Side-chain substitutions in a minibinder against a DUF4365 protein

The starting design is an 83-residue helical minibinder that lays its first helix across strand, loop and helix residues of its target, a DUF4365 domain-containing protein from Cyanobacteriota. All structures and effects on binding are computed from a predicted interface, not measured.

Target sequence: MTSRYYDLPEVTILCEDIDQERFIREYLICRGFNKRKIKDFGNPKGQTIKNNNALIVRYYPKLINSYRSRNYRNIAVVVMIDADNDTLSHRMRSLHIALDETAGKLNQDPRKSGDKVAIFVPARNIETWFRYINSYPSSHHCDEMTDYKDKTMSPEERIELAERSARILAREICPQGVDAIALPSLRYACRELQRLWL

Starting binder: MDFTADEVIILGFRVSLYRVQTGADDDSDQEVSEEGFQEFLALLDPDERRLFLRFQRLVPGGSRSYRDNRRMFNRIYREDRRR

Here is the predicted structure of the unmutated complex.
């Protein structure tokens, strides 16, 4: 779908590593976002150190509160944090509590309906998404409990895999509709993405 | 003076946050003014302040740590705008 938004938002990405960043960036570019207005939050240019999930949780509320204070700008936020040994629900709850302790403890989403803030929680990690996407359309099952990370892959190969996966998702999978996506964490993320067009 | 990887990461997050909070997303290559840097320092939370300000205590009585912090801030701020 190519919804015609005449002024697509500037996007800030808060995520754990380069693989996540390049996947999100390439996906947004494929969807028509202005590549010059897609920003990586936190890591300086040339930094290779991964942000742990605690840093994401720490800076998420600070970023969202700053986003909300700038209501005259067309700004969107994408947050990505791997589930790892937790569940998607647990990671989401951690972010909800961080943003509003009362709402989060009641399992309520403290994001407002108009907040262009999308949260992605790959389960077990983003490599699960890459495996599913790159086997499309054969509809191979991917187990969200298995770690598919290939530790022998070079950084360049990992970036190419992330960018290729983003292109396939945008061009081949998303046009089939969210309900056609079998992988639960990816289906959830595609629903979250709809927040960027509010 | 060398910053640890953790210090660079925290400064990067805080610089990005400062830029979002102040609306300093324009294409200007101007360095942040002394007033802007003081505003940045005032916005640090207790944990960020503890980490960032310990360098000022490594240089007794001097502003050497302050200058190093200002230089690192300017470097990170400039790089953040180029992304």
């Amino acid at each position: 779908m190519t919804s015609r938004y005449y002024d697509l938002p500037e996007v800030t990405i808060l995520c754990e590593d380069i693989d996540q960043e390049r996947f999100i960036r390439e996906y947004l570019i494929c969807r028509g976002f202005n590549k010059r207005k897609i920003k990586d939050f936190g890591n300086p240019k040339g930094q290779t150190i991964k942000n742990n999930n605690a840093l994401i949780v720490r800076y998420y509320p600070k970023l969202i509160n700053s986003y909300r204070s700038r209501n005259y700008r067309n700004i969107a936020v994408v947050v990505m944090i791997d589930a790892d040994n937790d569940t998607l629900s647990h990671r989401m709850r951690s972010l909800h509590i961080a943003l509003d302790e009362t709402a989060g403890k009641l399992n309520q989403d403290p994001r407002k309906s108009g907040d262009k803030v999308a949260i992605f929680v790959p389960a077990r990690n983003i490599e699960t998404w890459f495996r599913y996407i790159n086997s499309y359309p054969s509809s191979h099952h991917c187990d969200e409990m298995t770690d598919y990370k290939d530790k022998t892959m070079s950084p360049e190969e990992r970036i190419e895999l992330a960018e290729r996966s983003a292109r396939i998702l945008a061009r081949e999978i998303c046009p089939q509709g969210v309900d056609a996506i079998a992988l639960p964490s990816l289906r959830y993320a595609c629903r979250e993405l709809q927040r960027l067009w509010l | 003076m060398d910053f640890t990887a953790d210090e660079v990461i925290i400064l990067g997050f805080r610089v990005s946050l400062y830029r979002v909070q102040t609306g300093a997303d324009d294409d200007s290559d101007q360095e942040v003014s002394e007033e802007g840097f003081q505003e940045f320092l005032a916005l640090l939370d207790p944990d960020e302040r503890r980490l960032f300000l310990r360098f000022q205590r490594l240089v007794p009585g001097g502003s050497r740590s302050y200058r190093d912090n200002r230089r690192m801030f300017n470097r990170i701020y400039r790089e953040d705008r180029r992304r």

On binder helix 1, F13 nestles among target L14, F41, G42, N51, L55 and Y59, while L17 lies against target F41 and K62. Binder D45 forms salt bridges with target R58 and K62, and binder E48 hydrogen-bonds to target Y59. Each round makes substitutions in the template, the best binder so far.

What happens with L17M, D45E and E48R? The modelled interaction gets much weaker, and no reliable pose emerges. E48R puts a positive charge near target R58 and K62, so repulsion is plausible, but the altered side chains at binder 17 and 45 could also contribute.

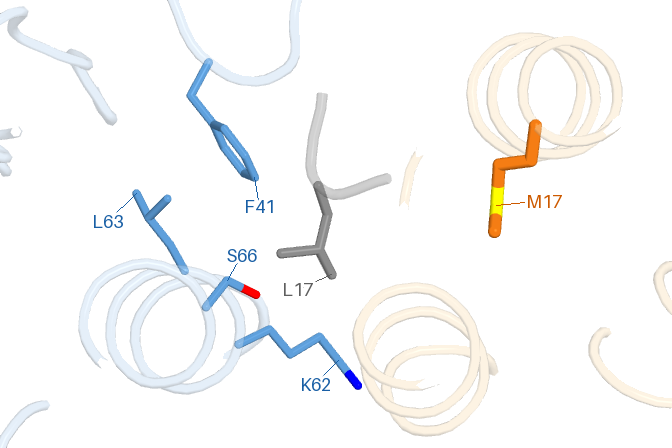
L17M overlaid on the earlier pose, with the old side chain gray, the new one orange, and target F41, K62, L63 and S66 blue. Here and below, any dashes link polar atoms that lie close in one sampled model; some don't hold up in repeat predictions, and the text doesn't count them.

How do P60A, R70L and F73Y fare? They strengthen the modelled interaction, and all three enter the template. Loop position 60 makes no lasting contact before or after, but L70 and Y73 on helix 4 now rest on target P44, whose ring suits nonpolar and aromatic partners. The pose also shifts, bringing binder R19 against target K39 and binder V20 against target L63. No single substitution can be credited.

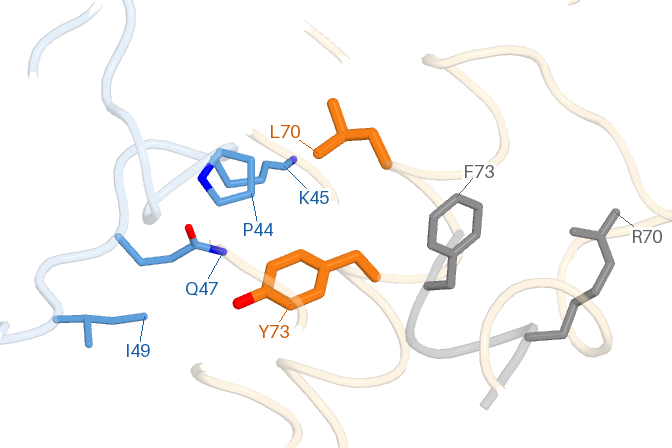
F73Y and R70L beside target P44, K45, Q47 and I49.

What about I9A, V20A and L43I? The modelled interaction weakens sharply, leaving the binder's placement uncertain. In the template, I9 grazes target L55, V20 fits against target F41 and L63, and L43 on helix 2 meets target S66. The alanines probably give up useful nonpolar surface, while isoleucine's different branching may matter too.

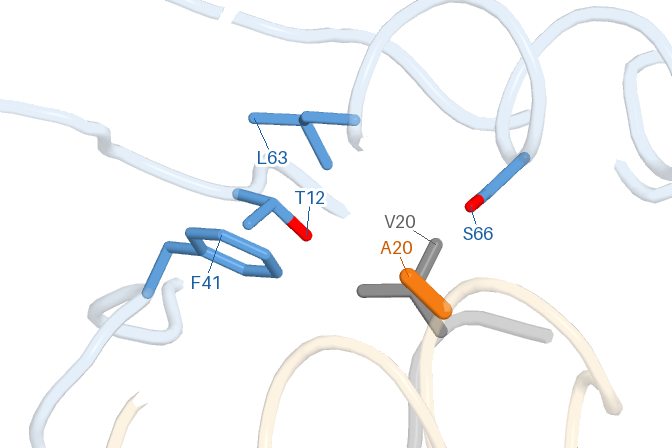
V20A with target T12, F41, L63 and S66.

What does N74S do on helix 4? It makes the modelled interaction far weaker, with no dependable pose. Binder N74 only brushes target Q47, so its contacts do not explain so large a loss.

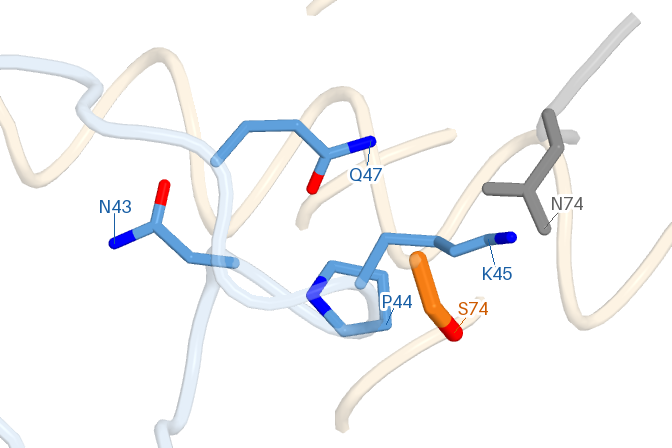
N74S overlaid on the earlier pose, near target N43, P44, K45 and Q47.

How does R19Q on helix 1 turn out? The modelled interaction gets weaker. Arginine forms a salt bridge with target E10 and lies along target K39, both on strands. The shorter, neutral glutamine loses the bridge and hardly reaches K39, suggesting that charge and length both count here.

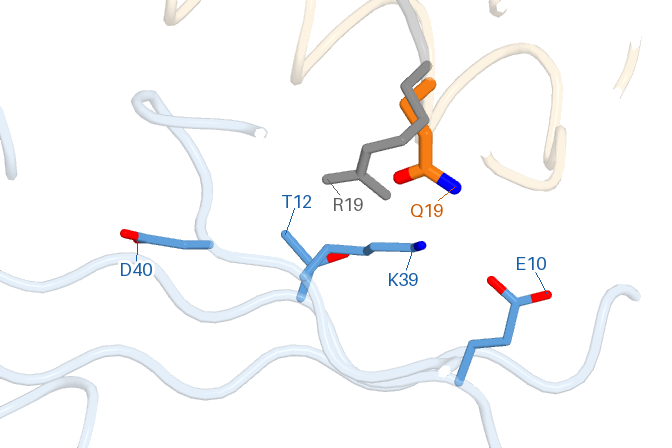
R19Q with target E10, T12, K39 and D40.

What follows from F13Q, D45E and Y77R? This round gives a much weaker modelled interaction and no trustworthy pose. Glutamine puts a polar amide where the F13 ring fills a largely nonpolar site, a likely cause. However, the salt bridge from binder D45 to target K62 and the contact of binder Y77 with target Q47 may also be disturbed.

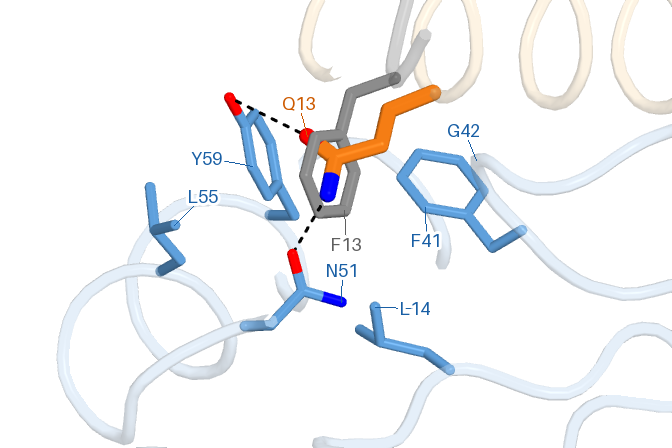
F13Q among target L14, F41, G42, N51, L55 and Y59.

And F13T, V20N and E48D? The modelled interaction is far weaker, and the binder cannot be placed reliably. Two hydrophobic neighbours of target F41 become polar, which probably suits its ring poorly. The acid that pairs with target R58 and K62 is shortened as well, so the causes cannot be separated.

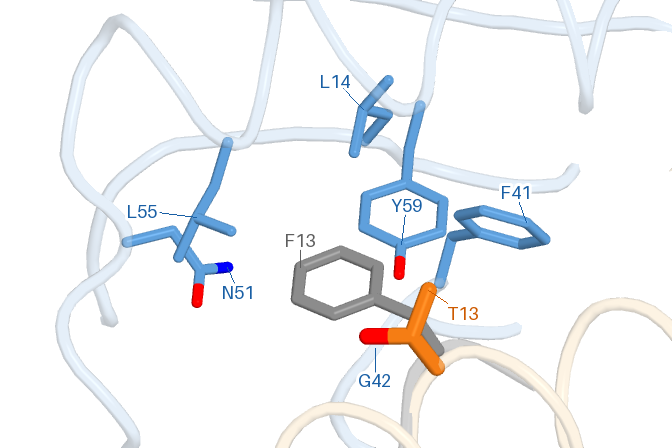
F13T overlaid on the earlier pose, among target L14, F41, L55 and Y59.

What is the effect of L17W alone? It greatly weakens the modelled interaction, and no convincing pose remains. Leucine sits between the ring of target F41 and the long side chain of target K62. Tryptophan is also hydrophobic, so its bulk or shape is the likely problem.

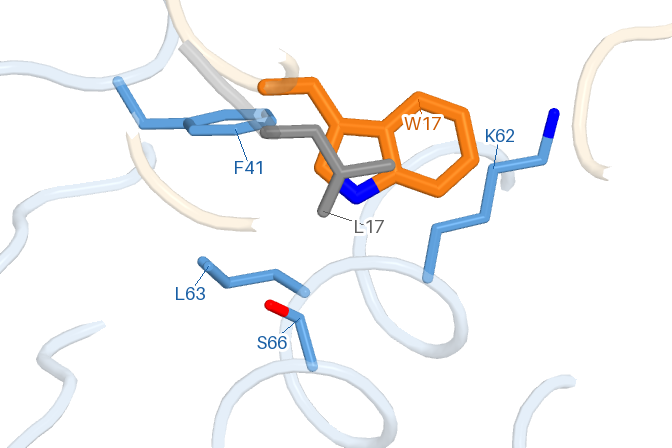
L17W with target F41, K62, L63 and S66.

Where do L17F, T22D and Y77Q lead? To a much weaker modelled interaction with an unresolved pose. Another aromatic ring at binder 17 may crowd target F41 and K62. Yet binder T22, which skims target R70 and R73, and binder Y77, which leans on target Q47, change too.

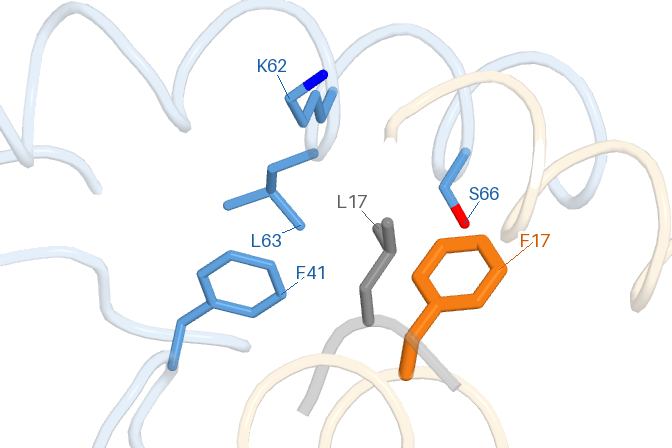
L17F overlaid on the earlier pose, beside target F41, K62, L63 and S66.

How do I9L, D26E and E48D compare with the template? They weaken the modelled interaction. Binder L9 makes fuller contact with target L55, and loop residue E26 keeps the salt bridge to target K39. The shorter D48 still pairs with target R58 but loses target K62, the most visible cost, though it is not tested alone.

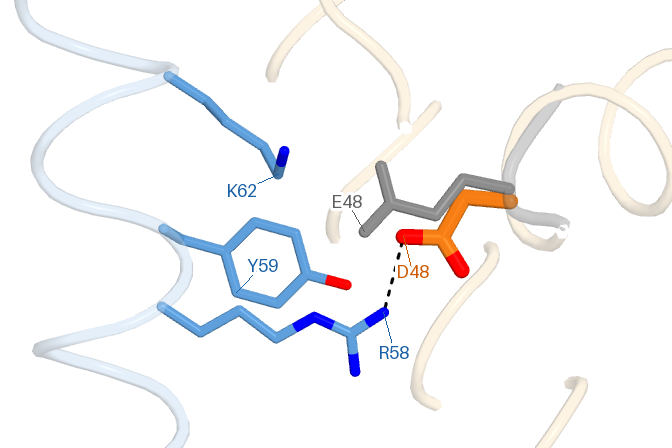
E48D with target R58, Y59 and K62.

What comes of V20W? The modelled interaction becomes much weaker, without a credible pose. Valine tucks against target F41 and L63, where a large indole ring probably lacks room. Alanine and asparagine also appear here in weaker variants, consistent with a need for a compact, branched nonpolar group.

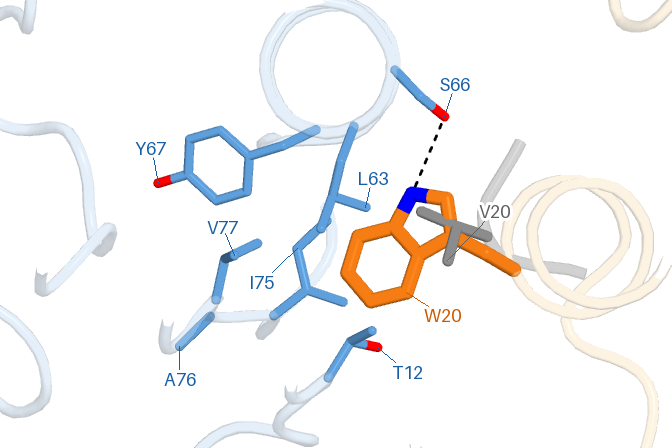
V20W with target T12, L63, S66, Y67 and V77.

What do F13V, L17M and R19L do together? They leave the modelled interaction far weaker and the pose in doubt. Helix 1 gives up the ring that meets target F41, L55 and Y59, takes a more flexible chain at 17, and loses the charge that pairs with target E10. Any of these could contribute.

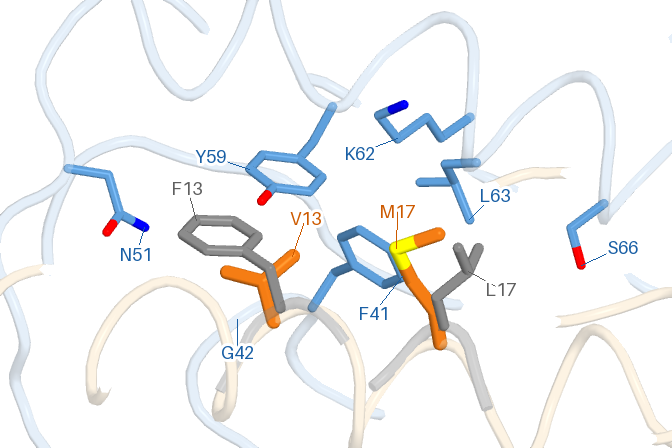
F13V and L17M overlaid on the earlier pose, near target F41, Y59, K62 and L63.

How about L17M, R19K and V20K? Again the modelled interaction weakens greatly, with no secure placement. Lysine preserves the charge at binder 19, but at 20 it brings a charge to nonpolar target F41 and L63, which is probably costly. L17M never appears alone, so its share is unknown.

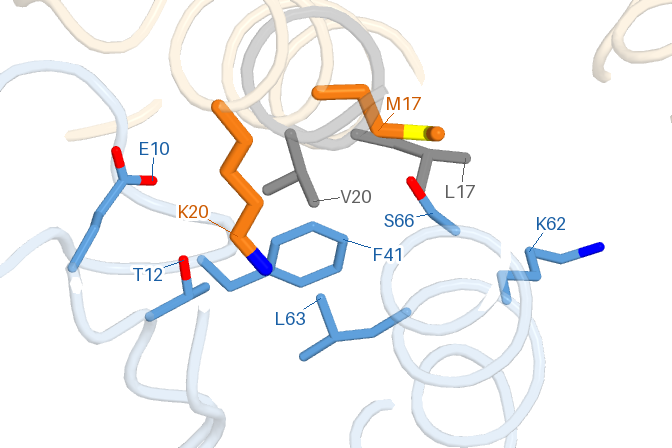
V20K and L17M overlaid on the earlier pose, near target E10, F41, K62 and L63.

What does R14L on helix 1 bring? The modelled interaction gets much stronger, and L14 joins the template. Arginine lies against target Y59 and hydrogen-bonds to it, but also sits close to positively charged target R58. Leucine only just reaches Y59, while binder I10 now settles against that ring. Relief of repulsion, perhaps helped by the new packing, appears to outweigh the lost hydrogen bond.

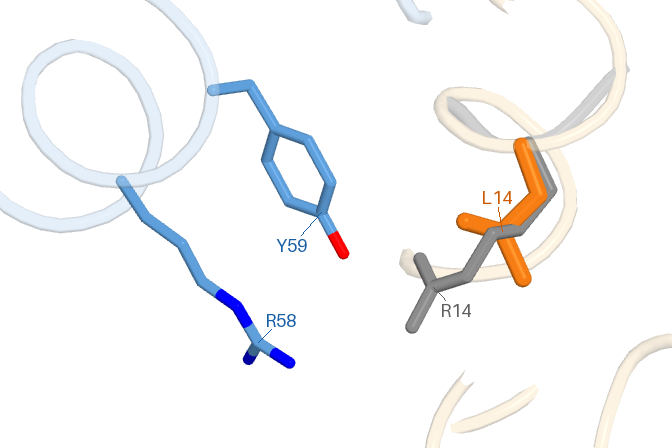
R14L beside target R58 and Y59.

How does this template respond to R19H, D45E and E48D? Its modelled interaction gets weaker. H19 stays against target K39 but loses the salt bridge to target E10. E45 keeps its bridge to target K62, whereas D48 retains target R58 and Y59 but lets go of K62. The lost charge pairs are the likely explanation.

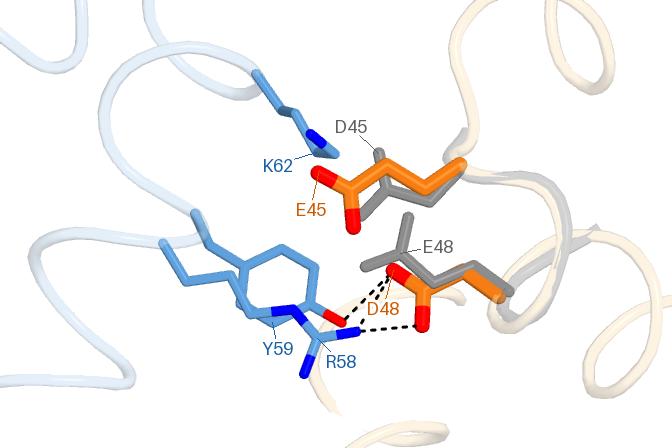
E48D and D45E with target R58, Y59 and K62.

What does E48Q on helix 3 do by itself? A weaker modelled interaction results. Glutamine hydrogen-bonds to target Y59 and K62 but cannot form glutamate's salt bridges with target R58 and K62. Binder I10 also slips off Y59, and binder F13 off target N51. Since the two side chains are similar in size, the negative charge seems to be what matters.

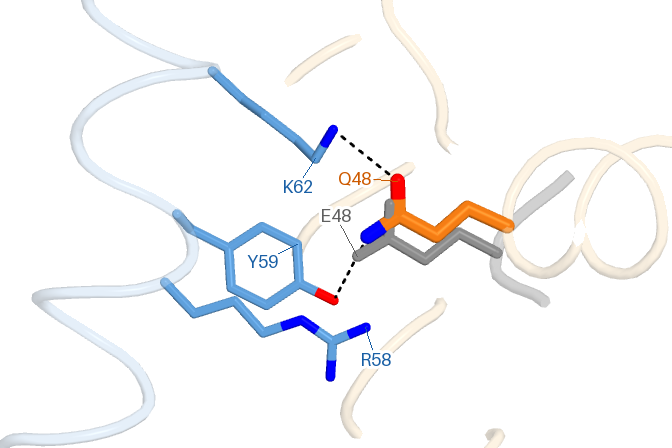
E48Q with target R58, Y59 and K62.

And D80V on helix 4? The modelled interaction is essentially unchanged, and the template keeps D80. Neither side chain makes a lasting contact with the target, which probably explains the indifference.

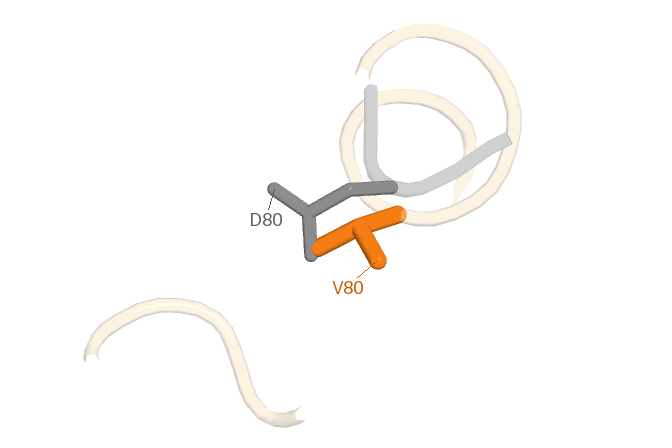
D80V, with no target residue close enough to draw.

What results from I10V, D45E and E48V? The modelled interaction gets much weaker. The smaller V10 scarcely meets target Y59, and V48 loses the salt bridges to target R58 and K62 along with the hydrogen bond to Y59. E45 still pairs with K62, but binder Q21 loses backbone hydrogen bonds to target S66 and R70. These losses probably add up.

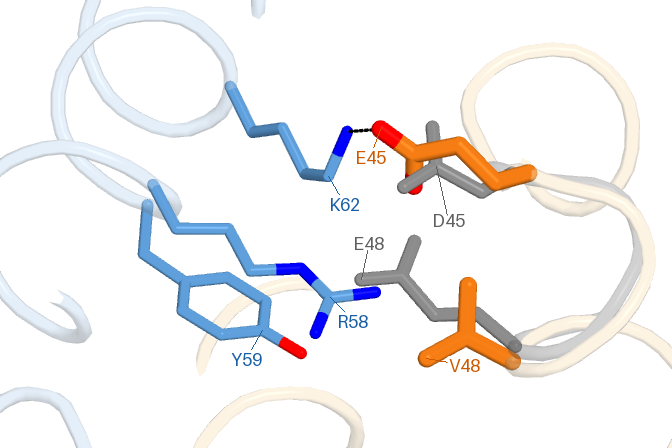
E48V and D45E with target R58, Y59 and K62.

The best design overall carries R14L, P60A, R70L and F73Y. Its interface is confidently predicted, and its modelled interaction is much stronger than that of the start.

Final binder: MDFTADEVIILGFLVSLYRVQTGADDDSDQEVSEEGFQEFLALLDPDERRLFLRFQRLVAGGSRSYRDNLRMYNRIYREDRRR

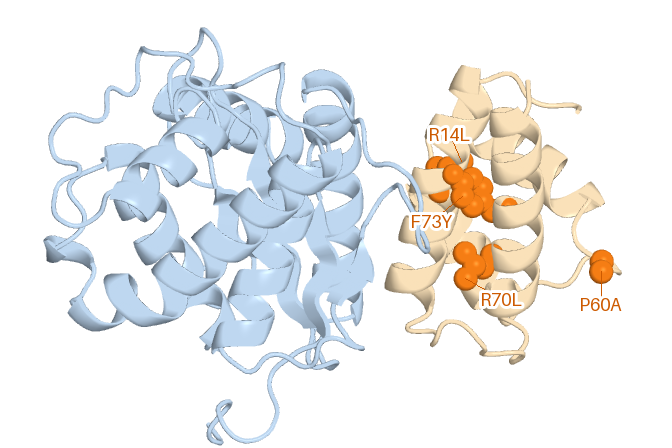
The final complex, with the target pale blue, the binder pale orange and side chains that differ from the start as orange spheres.

What does this target want from a binder? The predictions favor a closely fitted nonpolar face on helix 1: phenylalanine at 13, leucine at 17 and valine at 20 around target F41, with isoleucine at 10 against target Y59. They disfavor tryptophan at 17 or 20. Variants with smaller or polar residues at 13 or 20 also fare poorly, though these always carry other substitutions.

Around that core, the predictions favor complementary charges with enough reach: arginine at binder 19 for target E10, and glutamate at binder 48 for target R58 and K62, alongside binder D45. They prefer leucine to arginine at binder 14, which argues against positive charge near target R58. On helix 4, they favor L70 and Y73 against target P44, tested only together with P60A, and keeping N74 over serine for reasons the contacts leave open.